Antibody Fv Design Against an AraC Family Transcriptional Regulator

The target is an AraC family transcriptional regulator from Paracoccus siganidrum; the sequence may be one domain of it.

Target sequence: MSAQFKQCFGVSIFGYLRRRRLEAARELLRREDDSVARIGYRVGFDSPAAFSTAYKRQFGHSPSQETRLAPLRR

Starting antibody Fv, VH and VL, each numbered sequentially along its chain: VH: EVQLVQSGAEVKKPGESLRISCKGSGYTDDTGNVEWVRQMPGKGLEWMGDINLLTSETNYSPSFQGHVTISADKSISTAYLQWSSLKASDTAMYYCARQDDGIDLVLAYWGQGTLVTVSS VL: DIVMTQTPLSLPVTPGEPASISCKSSQSLFNKKVNIEQLTWYLQKPGQSPQLLIYWGSNRFSGVPDRFSGSGSGTDFTLKISRVEAEDVGVYYCQNDLYLPLTFGQGTKLEIK

In silico complex, binder last:
């Protein structure tokens, strides 16, 4: 399973699944008002620290970076 | 020890091109955004924009969009700020800055600055 | 753009006396997604780069003396120096870290009189 998966996808099966969870997390961070910590738990991370580390490795910045806002109108 | 080292001072004429650099070292994981900040002579600080060293994704302040180009070479942990045609009003000190890994969104580390002088 | 308003803009202080700098933002800097006040304080000493003093409204960065303290929330923030020393001279800036584009206050020049 793992070796054949790597041959097809260039990563381990666990690495592929983690990449998919992090992609889902980024979409949630951009679309929803939910907290960063809760989104990390919702996509399957055991702690905010584990989520932040994995997110940084994949996207080059912490999940908190996604929380920056355009100014409110008025 | 985290360090940001910028390229040296520049004296240029209007219409000339210029690229200045910011090289980072001392990070355990060399990822994150590099931010550029302008300080005009005798004035305050202005955020110009940033670049993600891993993805090359950029954000520009509307005041600088289309006026400068921010780029990076992740293989040497270096970000660049570039003008295709300098103006006298580009005379300023330019800083690069980066976040600390444990302190999200905060510009913790600053380069020494690059003075750019543009005069006829 | 978020406007950051500092008062005073000039602050002459007798050595050993306290100093206080106000920073007001045009919108709340409370980031509810992480429960953090996204307000930063810097000091730029004469001829130097800005250096981080206070992050997330009230946290001292590593190596910053404990005579510096930050407080406030929402739109109103204060930097206090309990006893000013000669090495504290320079320009103090507050910064919005939440809204793009990032914006700084005008600066407060602290001088020894």
């Amino acid at each position: 399973m793992s070796a054949q998966f790597k041959q097809c996808f260039g990563v381990s099966i666990f690495g592929y699944l983690r990449r998919r969870r992090l992609e889902a997390a980024r979409e949630l961070l951009r679309r929803e008002d939910d907290s960063v910590a809760r989104i990390g738990y919702r996509v399957g991370f055991d702690s905010p620290a584990a989520f932040s580390t994995a997110y940084k490795r994949q996207f080059g910045h912490s999940p908190s970076q996604e929380t920056r806002l355009a100014p409110l109108r008025r | 020890e985290v360090q940001l080292v910028q390229s040296g001072a520049e004296v240029k004429k209007p219409g000339e091109s210029l690229r200045i650099s910011c090289k980072g070292s001392g990070y355990t994981d060399d990822t994150g955004n590099v931010e550029w900040v302008r300080q005009m002579p005798g004035k305050g600080l202005e955020w110009m924009g940033d670049i993600n060293l891993l993805t090359s994704e950029t954000n520009y302040s509307p005041s600088f969009q289309g006026h400068v180009t921010i780029s990076a070479d992740k293989s040497i942990s270096t970000a660049y700020l570039q003008w295709s045609s300098l103006k006298a009003s580009d005379t300023a000190m330019y800083y690069c800055a980066r976040q600390d890994d444990g302190i999200d969104l905060v510009l913790a580390y600053w380069g020494q600055g690059t003075l750019v002088t543009v005069s006829s | 753009d978020i406007v950051m308003t500092q008062t005073p803009l000039s602050l002459p202080v007798t050595p050993g006396e306290p100093a206080s700098i106000s920073c007001k933002s045009s919108q709340s800097l409370f980031n509810k997604k992480v429960n953090i006040e996204q307000l930063t304080w810097y000091l730029q000493k004469p001829g130097q780069s800005p250096q981080l003093l206070i992050y997330w409204g009230s946290n001292r960065f590593s190596g910053v003396p404990d005579r510096f303290s930050g407080s406030g929330s929402g739109t109103d923030f204060t930097l206090k120096i309990s006893r000013v020393e000669a090495e504290d001279v320079g320009v103090y800036y507050c910064q919005n870290d939440l809204y793009l584009p990032l914006t700084f206050g005008q600066g407060t020049k602290l001088e020894i009189k």

Both the structures and the binding outcomes described here are computed from models of the target and binder together, not measured, so whether any design really binds is unknown.

Step 1. Two VH mutations are made in the starting design, the first reference: Asn33→Lys in CDR-H1 and Asn52→His in CDR-H2. Asn33 makes slight contact with target Gly60, His61 and Gln65. The Asn52 side chain hydrogen-bonds to the backbone of Phe59 and to His61, and packs against Gly60. The double mutant is a much poorer predicted binder, and the reference stands. The model gives no reliable placement for either new side chain. Possibly the larger side chains fit badly where two compact amides sat.

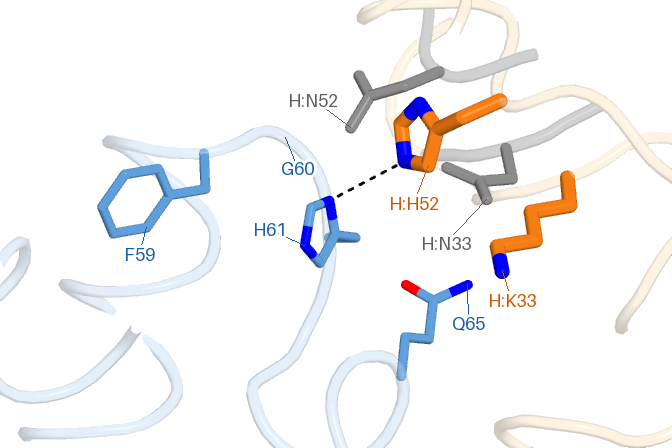
VH Asn33→Lys and Asn52→His near target Phe59, Gly60, His61 and Gln65, with old side chains in gray, new ones in orange and target residues in blue. Only one of the repeated predictions is pictured each time, with dashes for its possible hydrogen bonds; the text goes by what most predictions agree on, which may be fewer bonds.

Step 2. The next pair is VH Asp101→Pro in CDR-H3 and VL Leu100→Tyr in CDR-L3. Asp101 lightly touches target Lys56; Leu100 packs on Arg68 and shares a backbone-to-backbone hydrogen bond with Leu69. Computed binding goes down, and the reference is kept. Yet Pro101 gains a backbone hydrogen bond to Lys56, and Tyr100 keeps the old contacts while adding a hydrogen bond to Gln65. One possible cost is the loss of an acidic side chain beside a lysine, but the contacts do not settle it.

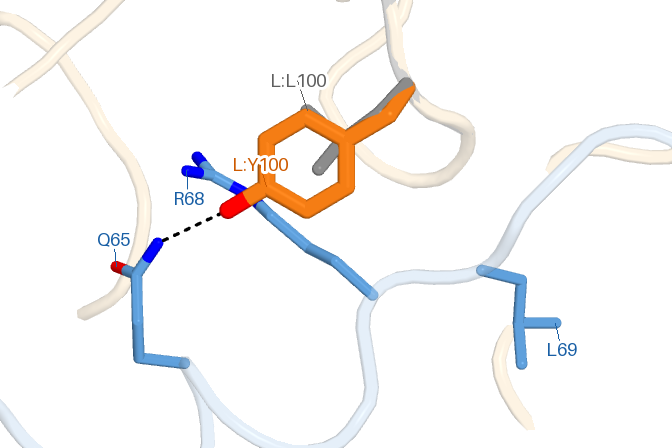
VL Leu100→Tyr near target Gln65, Arg68 and Leu69.

Step 3. VH Leu54→Phe in CDR-H2 is combined with VL Asn31→Tyr in CDR-L1. Leu54 packs on target Phe59 and Gly60, while Asn31 hydrogen-bonds to Thr67. By the model, this version is far less likely to bind, so it is dropped. Neither aromatic ring is placed with confidence. Both are bulkier than the residues they replace, and crowding is a plausible cause, though the two effects cannot be separated.

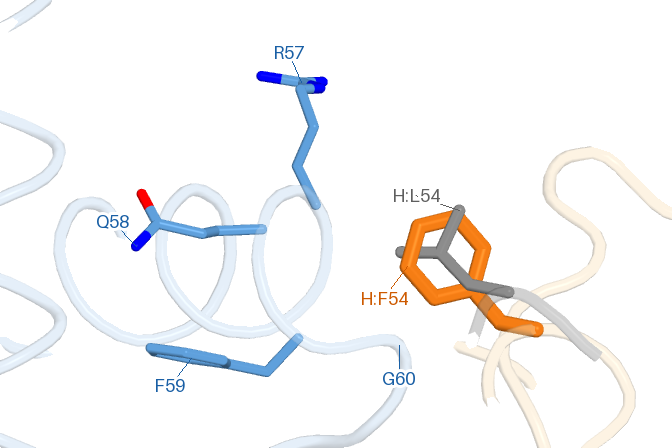
VH Leu54→Phe near target Arg57, Gln58, Phe59 and Gly60.

Step 4. Two VL mutations follow: Val34→Thr in CDR-L1 and Leu102→Arg in CDR-L3. Val34 packs on target Val36, and Leu102 packs on Arg68. The result is a better predicted binder; Thr34 and Arg102 are carried forward in the new reference. Thr34 only grazes Val36, Ser64 and Thr67, and Arg102 sits close to the like-charged Arg68. VH Glu35 also loses its salt bridge with Arg68, and VH Leu105 its backbone hydrogen bond there. Thr34 may suit its partly polar surroundings, but these contacts do not explain the gain.

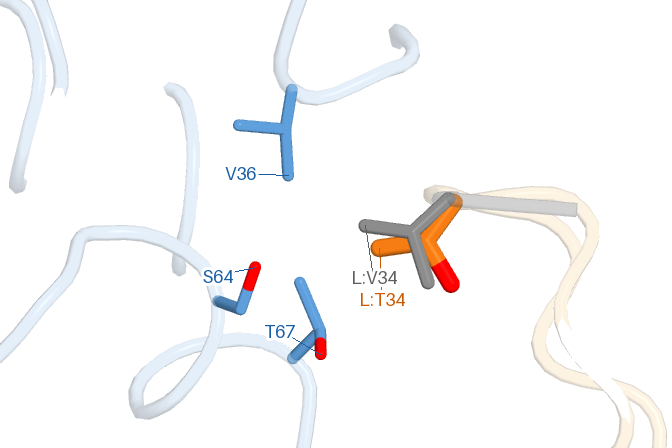
VL Val34→Thr near target Val36, Ser64 and Thr67.

Step 5. In CDR-H3, VH Asp104→Gln is paired with VH Leu105→Asp. Asp104 hydrogen-bonds to target Ser62 and Ser64 and packs on Ser64; Leu105 packs on Ser64, Gln65 and Arg68. There is a large predicted loss, and the reference is unchanged. No dependable pose emerges for the new pair. Replacing greasy Leu105 with a charged residue probably sacrifices packing, although the Asp104 change may contribute.

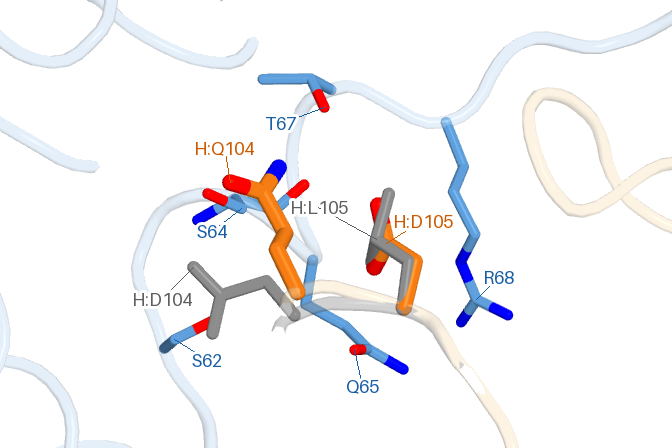
VH Asp104→Gln and Leu105→Asp, laid onto the earlier design's pose, near target Ser62, Ser64, Gln65, Thr67 and Arg68.

Step 6. Three VH mutations come together: Asn52→His and Leu54→Pro in CDR-H2, and Leu105→Ile in CDR-H3. Asn52 bonds to the Phe59 backbone and to His61 and packs on Gly60; Leu54 packs on Phe59 and Gly60; Leu105 covers Ser64, Gln65 and Arg68. The triple mutant is a far poorer predicted binder and goes no further. Its contacts cannot be read with confidence. Proline's rigidity may disturb the loop, but no single mutation can be blamed.

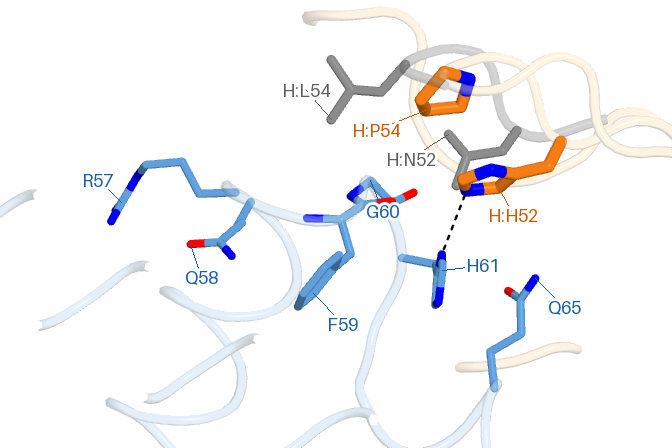
VH Asn52→His and Leu54→Pro near target Arg57, Gln58, Phe59, Gly60, His61 and Gln65.

Step 7. VH Leu105→Ile returns, now with VL Arg102→His. Leu105 packs on target Ser64, Gln65 and Arg68, while VL Arg102 lies near Arg68, positive beside positive. Computed binding goes down sharply, and the reference holds. Neither replacement has a trustworthy position. Isoleucine is as greasy as leucine but differently branched, so shape may matter at 105; the histidine change leaves that uncertain.

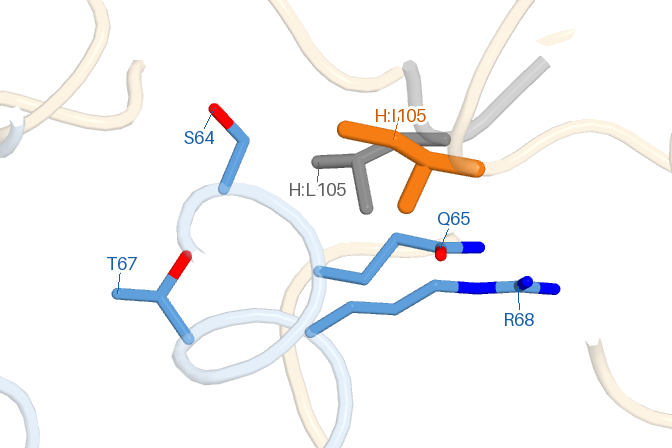
VH Leu105→Ile near target Ser64, Gln65, Thr67 and Arg68.

Step 8. Three VL mutations are tried: Thr34→Val and Arg102→Leu, which restore the starting residues, and Glu37→Asn in CDR-L1. Thr34 brushes Val36, Ser64 and Thr67; Arg102 is near Arg68; Glu37 has no steady target contact. The model rates this a poorer binder, and Thr34 and Arg102 remain. Val34 again packs on Val36 and Leu102 on Arg68, while VH Leu105 and VL Asp97 gain backbone hydrogen bonds to Arg68. VL Leu98 loses its packing on Leu69. More contacts accompany weaker predicted binding, so contact gains alone are a poor guide here.

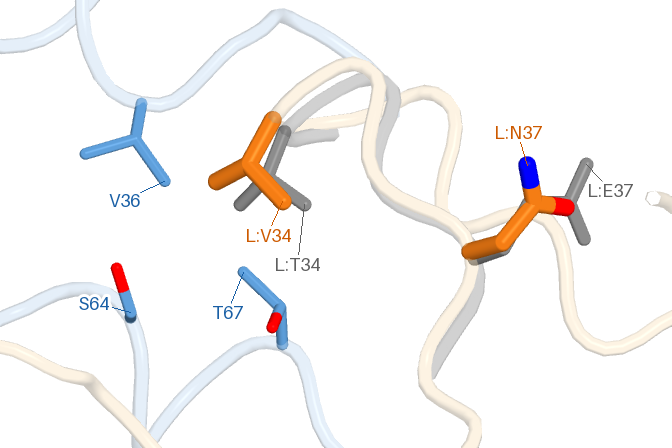
VL Thr34→Val and Glu37→Asn near target Val36, Ser64 and Thr67.

Step 9. VH Thr31→Ile and Gly32→Arg in CDR-H1 join VL Tyr99→Phe in CDR-L3. Thr31 lightly touches target Lys56 and Gly60; Gly32 shares a backbone-to-backbone hydrogen bond with Gly60; Tyr99 packs on Leu69, Ala70 and Pro71. This is a better predicted binder, and all three mutations enter the new reference. Ile31 packs on Lys56, Arg32 adds packing on Gly60, and Phe99 keeps Leu69 and Pro71. Nearby, VH Asp30 now packs on Lys56 and Arg57 and forms a salt bridge with Arg57, though VH Asp50 loses its own with Arg68. The new charge pairing at Asp30 may help, but the three mutations are not separated.

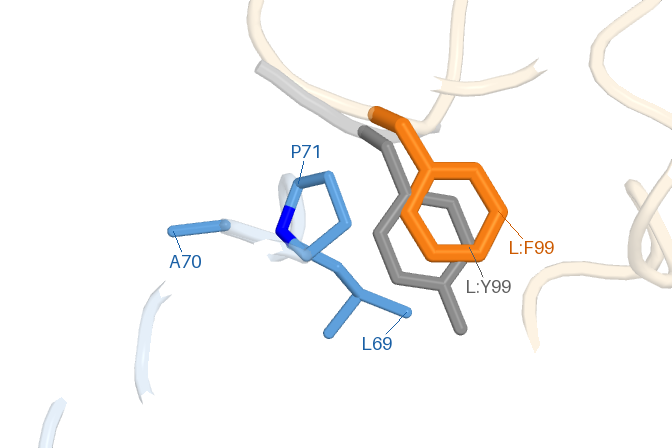
VL Tyr99→Phe near target Leu69, Ala70 and Pro71.

Step 10. VH Asp30→Tyr is paired with VL Asp97→Gln. Asp30 packs on target Lys56 and Arg57 and holds the salt bridge with Arg57; Asp97 makes a backbone hydrogen bond to Arg68. A large predicted loss follows, and both aspartates stay. Tyr30 still packs on Lys56 and Arg57, reaches Thr53 and hydrogen-bonds to Arg57, while Gln97 barely meets Arg68. Losing two negative charges beside basic residues is the likely penalty.

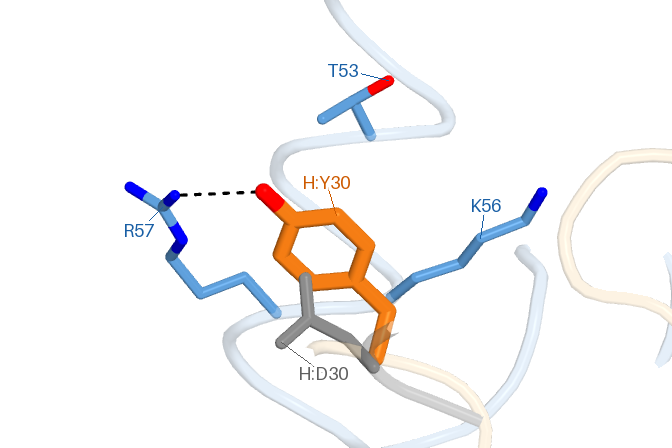
VH Asp30→Tyr near target Thr53, Lys56 and Arg57.

Step 11. Two VL leucines in CDR-L3 change shape: Leu98→Ile and Leu100→Ile. Both share backbone-to-backbone hydrogen bonds with target Leu69, and Leu98 also packs on it. Predicted binding is essentially unchanged, and the reference keeps its leucines. The isoleucines preserve those contacts, Ile100 adds packing on Arg68, and VH Asp50 regains its salt bridge with Arg68. Similar size and greasiness probably account for the tie.

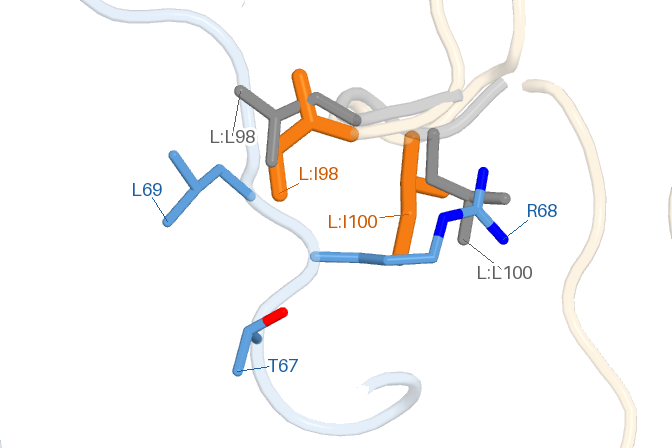
VL Leu98→Ile and Leu100→Ile near target Thr67, Arg68 and Leu69.

Step 12. VH Asp30→Tyr reappears with VH Thr55→Val in CDR-H2 and VH Leu105→Ser in CDR-H3. Asp30 pairs with Arg57 and packs on it and Lys56, Thr55 slightly touches Phe59, and Leu105 packs on Ser64, Gln65 and Arg68. The triple mutant is much less likely to bind, by the model, and is set aside. None of the new contacts can be assigned reliably. Losing Asp30's charge and Leu105's greasy bulk together could explain the drop.

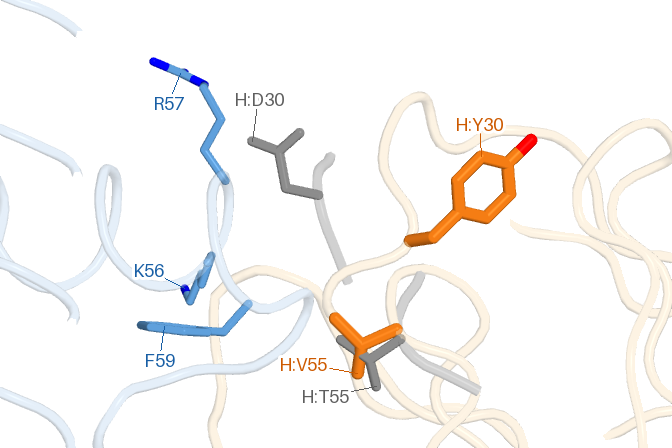
VH Asp30→Tyr and Thr55→Val, laid onto the earlier design's pose, near target Lys56, Arg57 and Phe59.

Step 13. VH Asn52→Ser and Leu54→Tyr combine with VL Leu98→Phe. Asn52 hydrogen-bonds to the Phe59 backbone and to His61; Leu54 packs on Phe59; Leu98 packs on Leu69 and bonds to its backbone. This is a poorer predicted binder, so the reference stays. Tyr54 spreads over Arg57, Phe59 and Gly60, Phe98 adds Arg68, and VH Asp50 recovers its salt bridge with Arg68. Ser52, however, merely skims Phe59, and Arg32 loses its packing on Gly60. The missing Asn52 hydrogen bonds may outweigh the added packing.

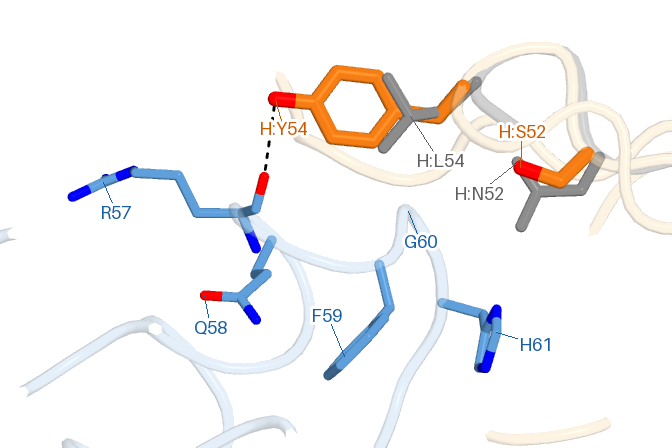
VH Asn52→Ser and Leu54→Tyr near target Arg57, Gln58, Phe59, Gly60 and His61.

Step 14. VH Leu54→Thr is joined by VL Thr34→Phe. Leu54 packs on target Phe59, and Thr34 lightly touches Val36, Ser64 and Thr67. Computed binding falls steeply, leaving the reference in place. The model commits to no clear position for either residue. Thr54 offers less greasy surface to Phe59, and Phe34 is much larger than threonine; either could hurt.

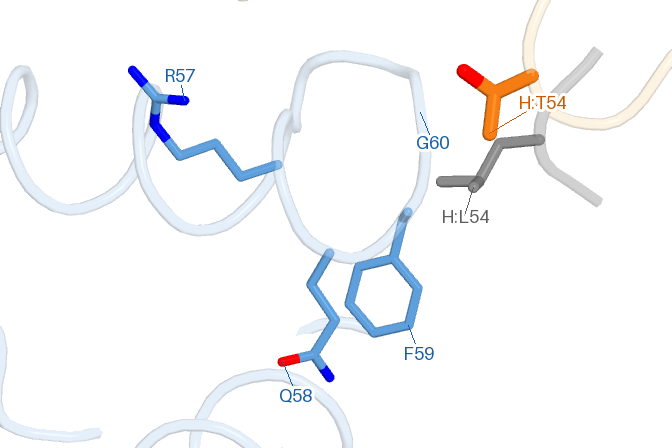
VH Leu54→Thr near target Arg57, Gln58, Phe59 and Gly60.

Step 15. VH Asp30→Ile and Ile31→Asn are made with VL Phe99→Leu. Asp30 has its salt bridge with Arg57 and packing on Lys56 and Arg57; Ile31 packs on Lys56; Phe99 packs on Leu69 and Pro71. The outcome is a much poorer predicted binder, and it is not kept. Ile30 still packs but cannot pair with Arg57, Asn31 makes only faint contacts, and Leu99 trades Leu69 for Arg68. VL Leu98 also loses both its contacts with Leu69. Removal of Asp30's charge is one likely cause among several.

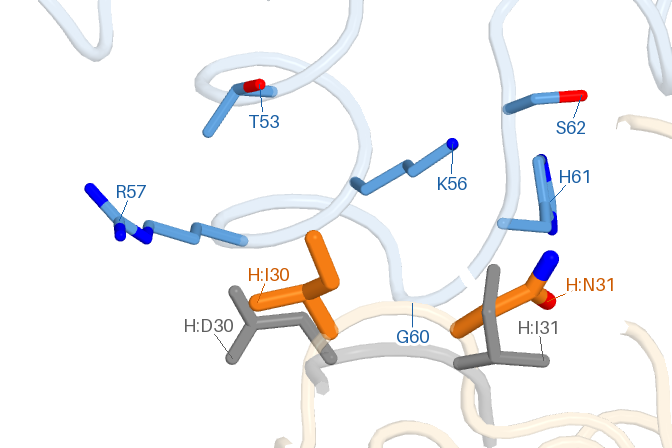
VH Asp30→Ile and Ile31→Asn near target Thr53, Lys56, Arg57, Gly60, His61 and Ser62.

Step 16. The set is VH Asn33→Ser, VH Leu105→Asn and VL Phe99→Val. Asn33 grazes Gly60, His61 and Gln65; Leu105 packs on Ser64, Gln65 and Arg68; Phe99 packs on Leu69 and Pro71. The model predicts a large loss, and the reference survives. Asn105 hydrogen-bonds to Ser64 but packs only on Arg68, and Val99 just reaches Arg68. The backbone hydrogen bonds from VL Leu98 and Leu100 to Leu69 vanish. Smaller or more polar side chains probably cover the greasy patch less well.

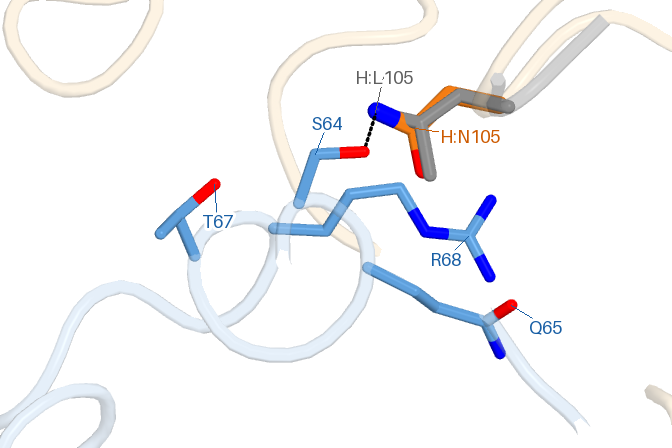
VH Leu105→Asn near target Ser64, Gln65, Thr67 and Arg68.

Step 17. Two VL mutations are combined, Thr34→Leu and Asp97→Gln. Thr34 has slight contact with Val36, Ser64 and Thr67, and Asp97 makes its backbone hydrogen bond to Arg68. By the model, the pair is far less likely to bind, and the reference is retained. No confident contacts can be described for either. Glutamine removes a negative charge near Arg68, a plausible cost, but Leu34 may share the blame.

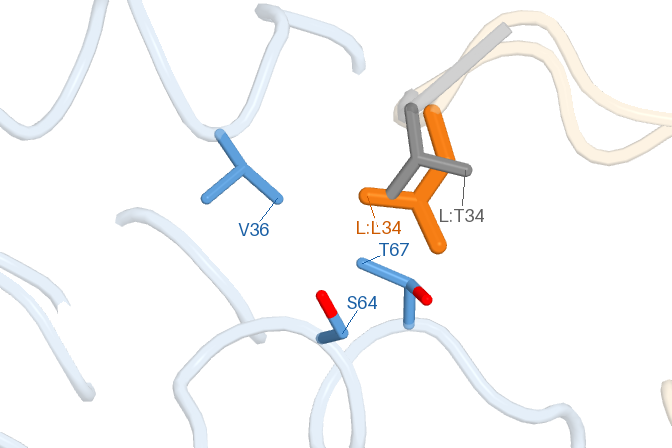
VL Thr34→Leu near target Val36, Ser64 and Thr67.

Step 18. VH Ile31→Tyr and Asn33→Ser accompany VL Phe99→Tyr, which restores the starting residue. Ile31 packs on Lys56, Asn33 lightly touches Gly60, His61 and Gln65, and Phe99 packs on Leu69 and Pro71. This is a poorer predicted binder, so the reference does not change. Tyr31 shifts to His61, Ser33 only grazes Gly60, and Tyr99 regains Ala70. VH Asp101 also gains packing on Lys56. The lost Ile31 contact with Lys56 may matter, but the contacts give no clear verdict.

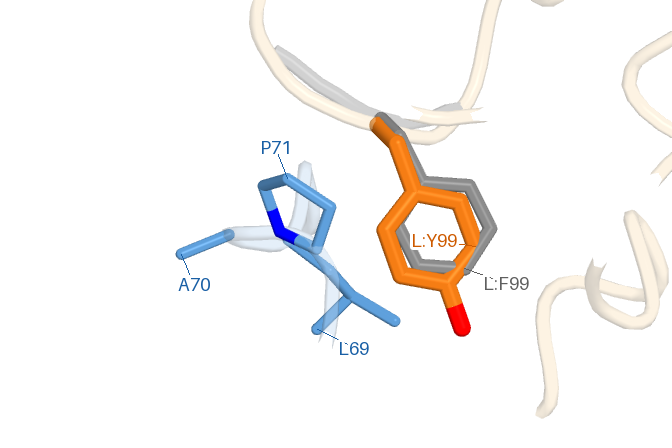
VL Phe99→Tyr near target Leu69, Ala70 and Pro71.

The overall best is therefore the reference set in step 9, a far better predicted binder than the starting design. It carries VH Ile31 and Arg32 and VL Thr34, Phe99 and Arg102.

Final design: VH: EVQLVQSGAEVKKPGESLRISCKGSGYTDDIRNVEWVRQMPGKGLEWMGDINLLTSETNYSPSFQGHVTISADKSISTAYLQWSSLKASDTAMYYCARQDDGIDLVLAYWGQGTLVTVSS VL: DIVMTQTPLSLPVTPGEPASISCKSSQSLFNKKTNIEQLTWYLQKPGQSPQLLIYWGSNRFSGVPDRFSGSGSGTDFTLKISRVEAEDVGVYYCQNDLFLPRTFGQGTKLEIK

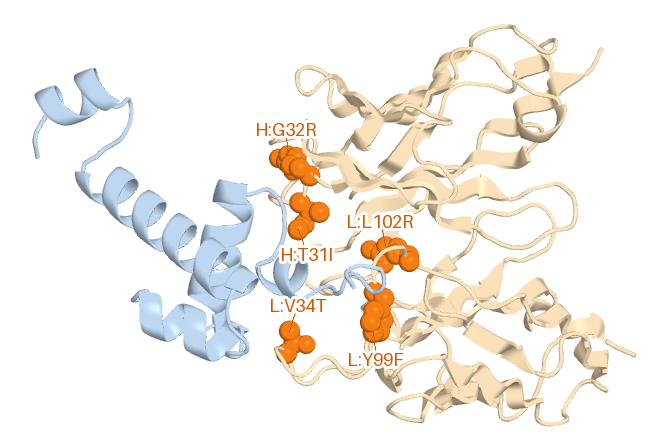
The whole final complex, with the target in pale blue, the binder in pale orange and the side chains that differ from the start as orange spheres.

What this target wants from a binder

The predictions favor negative charge facing the target's basic helix. VH Asp30 pairs with Arg57, and every version that replaces it fares much worse, even when tyrosine or isoleucine keeps the packing. VH Asp101, beside Lys56, and VL Asp97, beside Arg68, also look worth keeping, though each was changed only alongside other residues.

At the center, VH Leu105 packs on Ser64, Gln65 and Arg68. Isoleucine, serine, asparagine and aspartate there all accompany large predicted losses, so leucine is the safest choice. VH Leu54 belongs against Phe59; no replacement tried is favored, whether larger, smaller or rigid. VH Asn52 should stay a compact hydrogen-bonding residue, since neither histidine nor serine appears in a favorable combination.

In VL, Leu98 and Leu100 meet Leu69 through backbone hydrogen bonds and tolerate isoleucine. Position 99 favors an aromatic ring, with phenylalanine in the best design and leucine and valine only in much poorer ones. Position 34 seems to prefer threonine over valine, leucine or phenylalanine. Arg102 is favored despite its like-charged neighbor Arg68, for reasons the contacts do not reveal.

What to avoid, then, is losing acidic residues near Lys56, Arg57 and Arg68, thinning the greasy contacts at VH 54 and 105, or trusting a longer list of contacts by itself. Most mutations were tested in groups, so these remain preferences of the model rather than proven rules.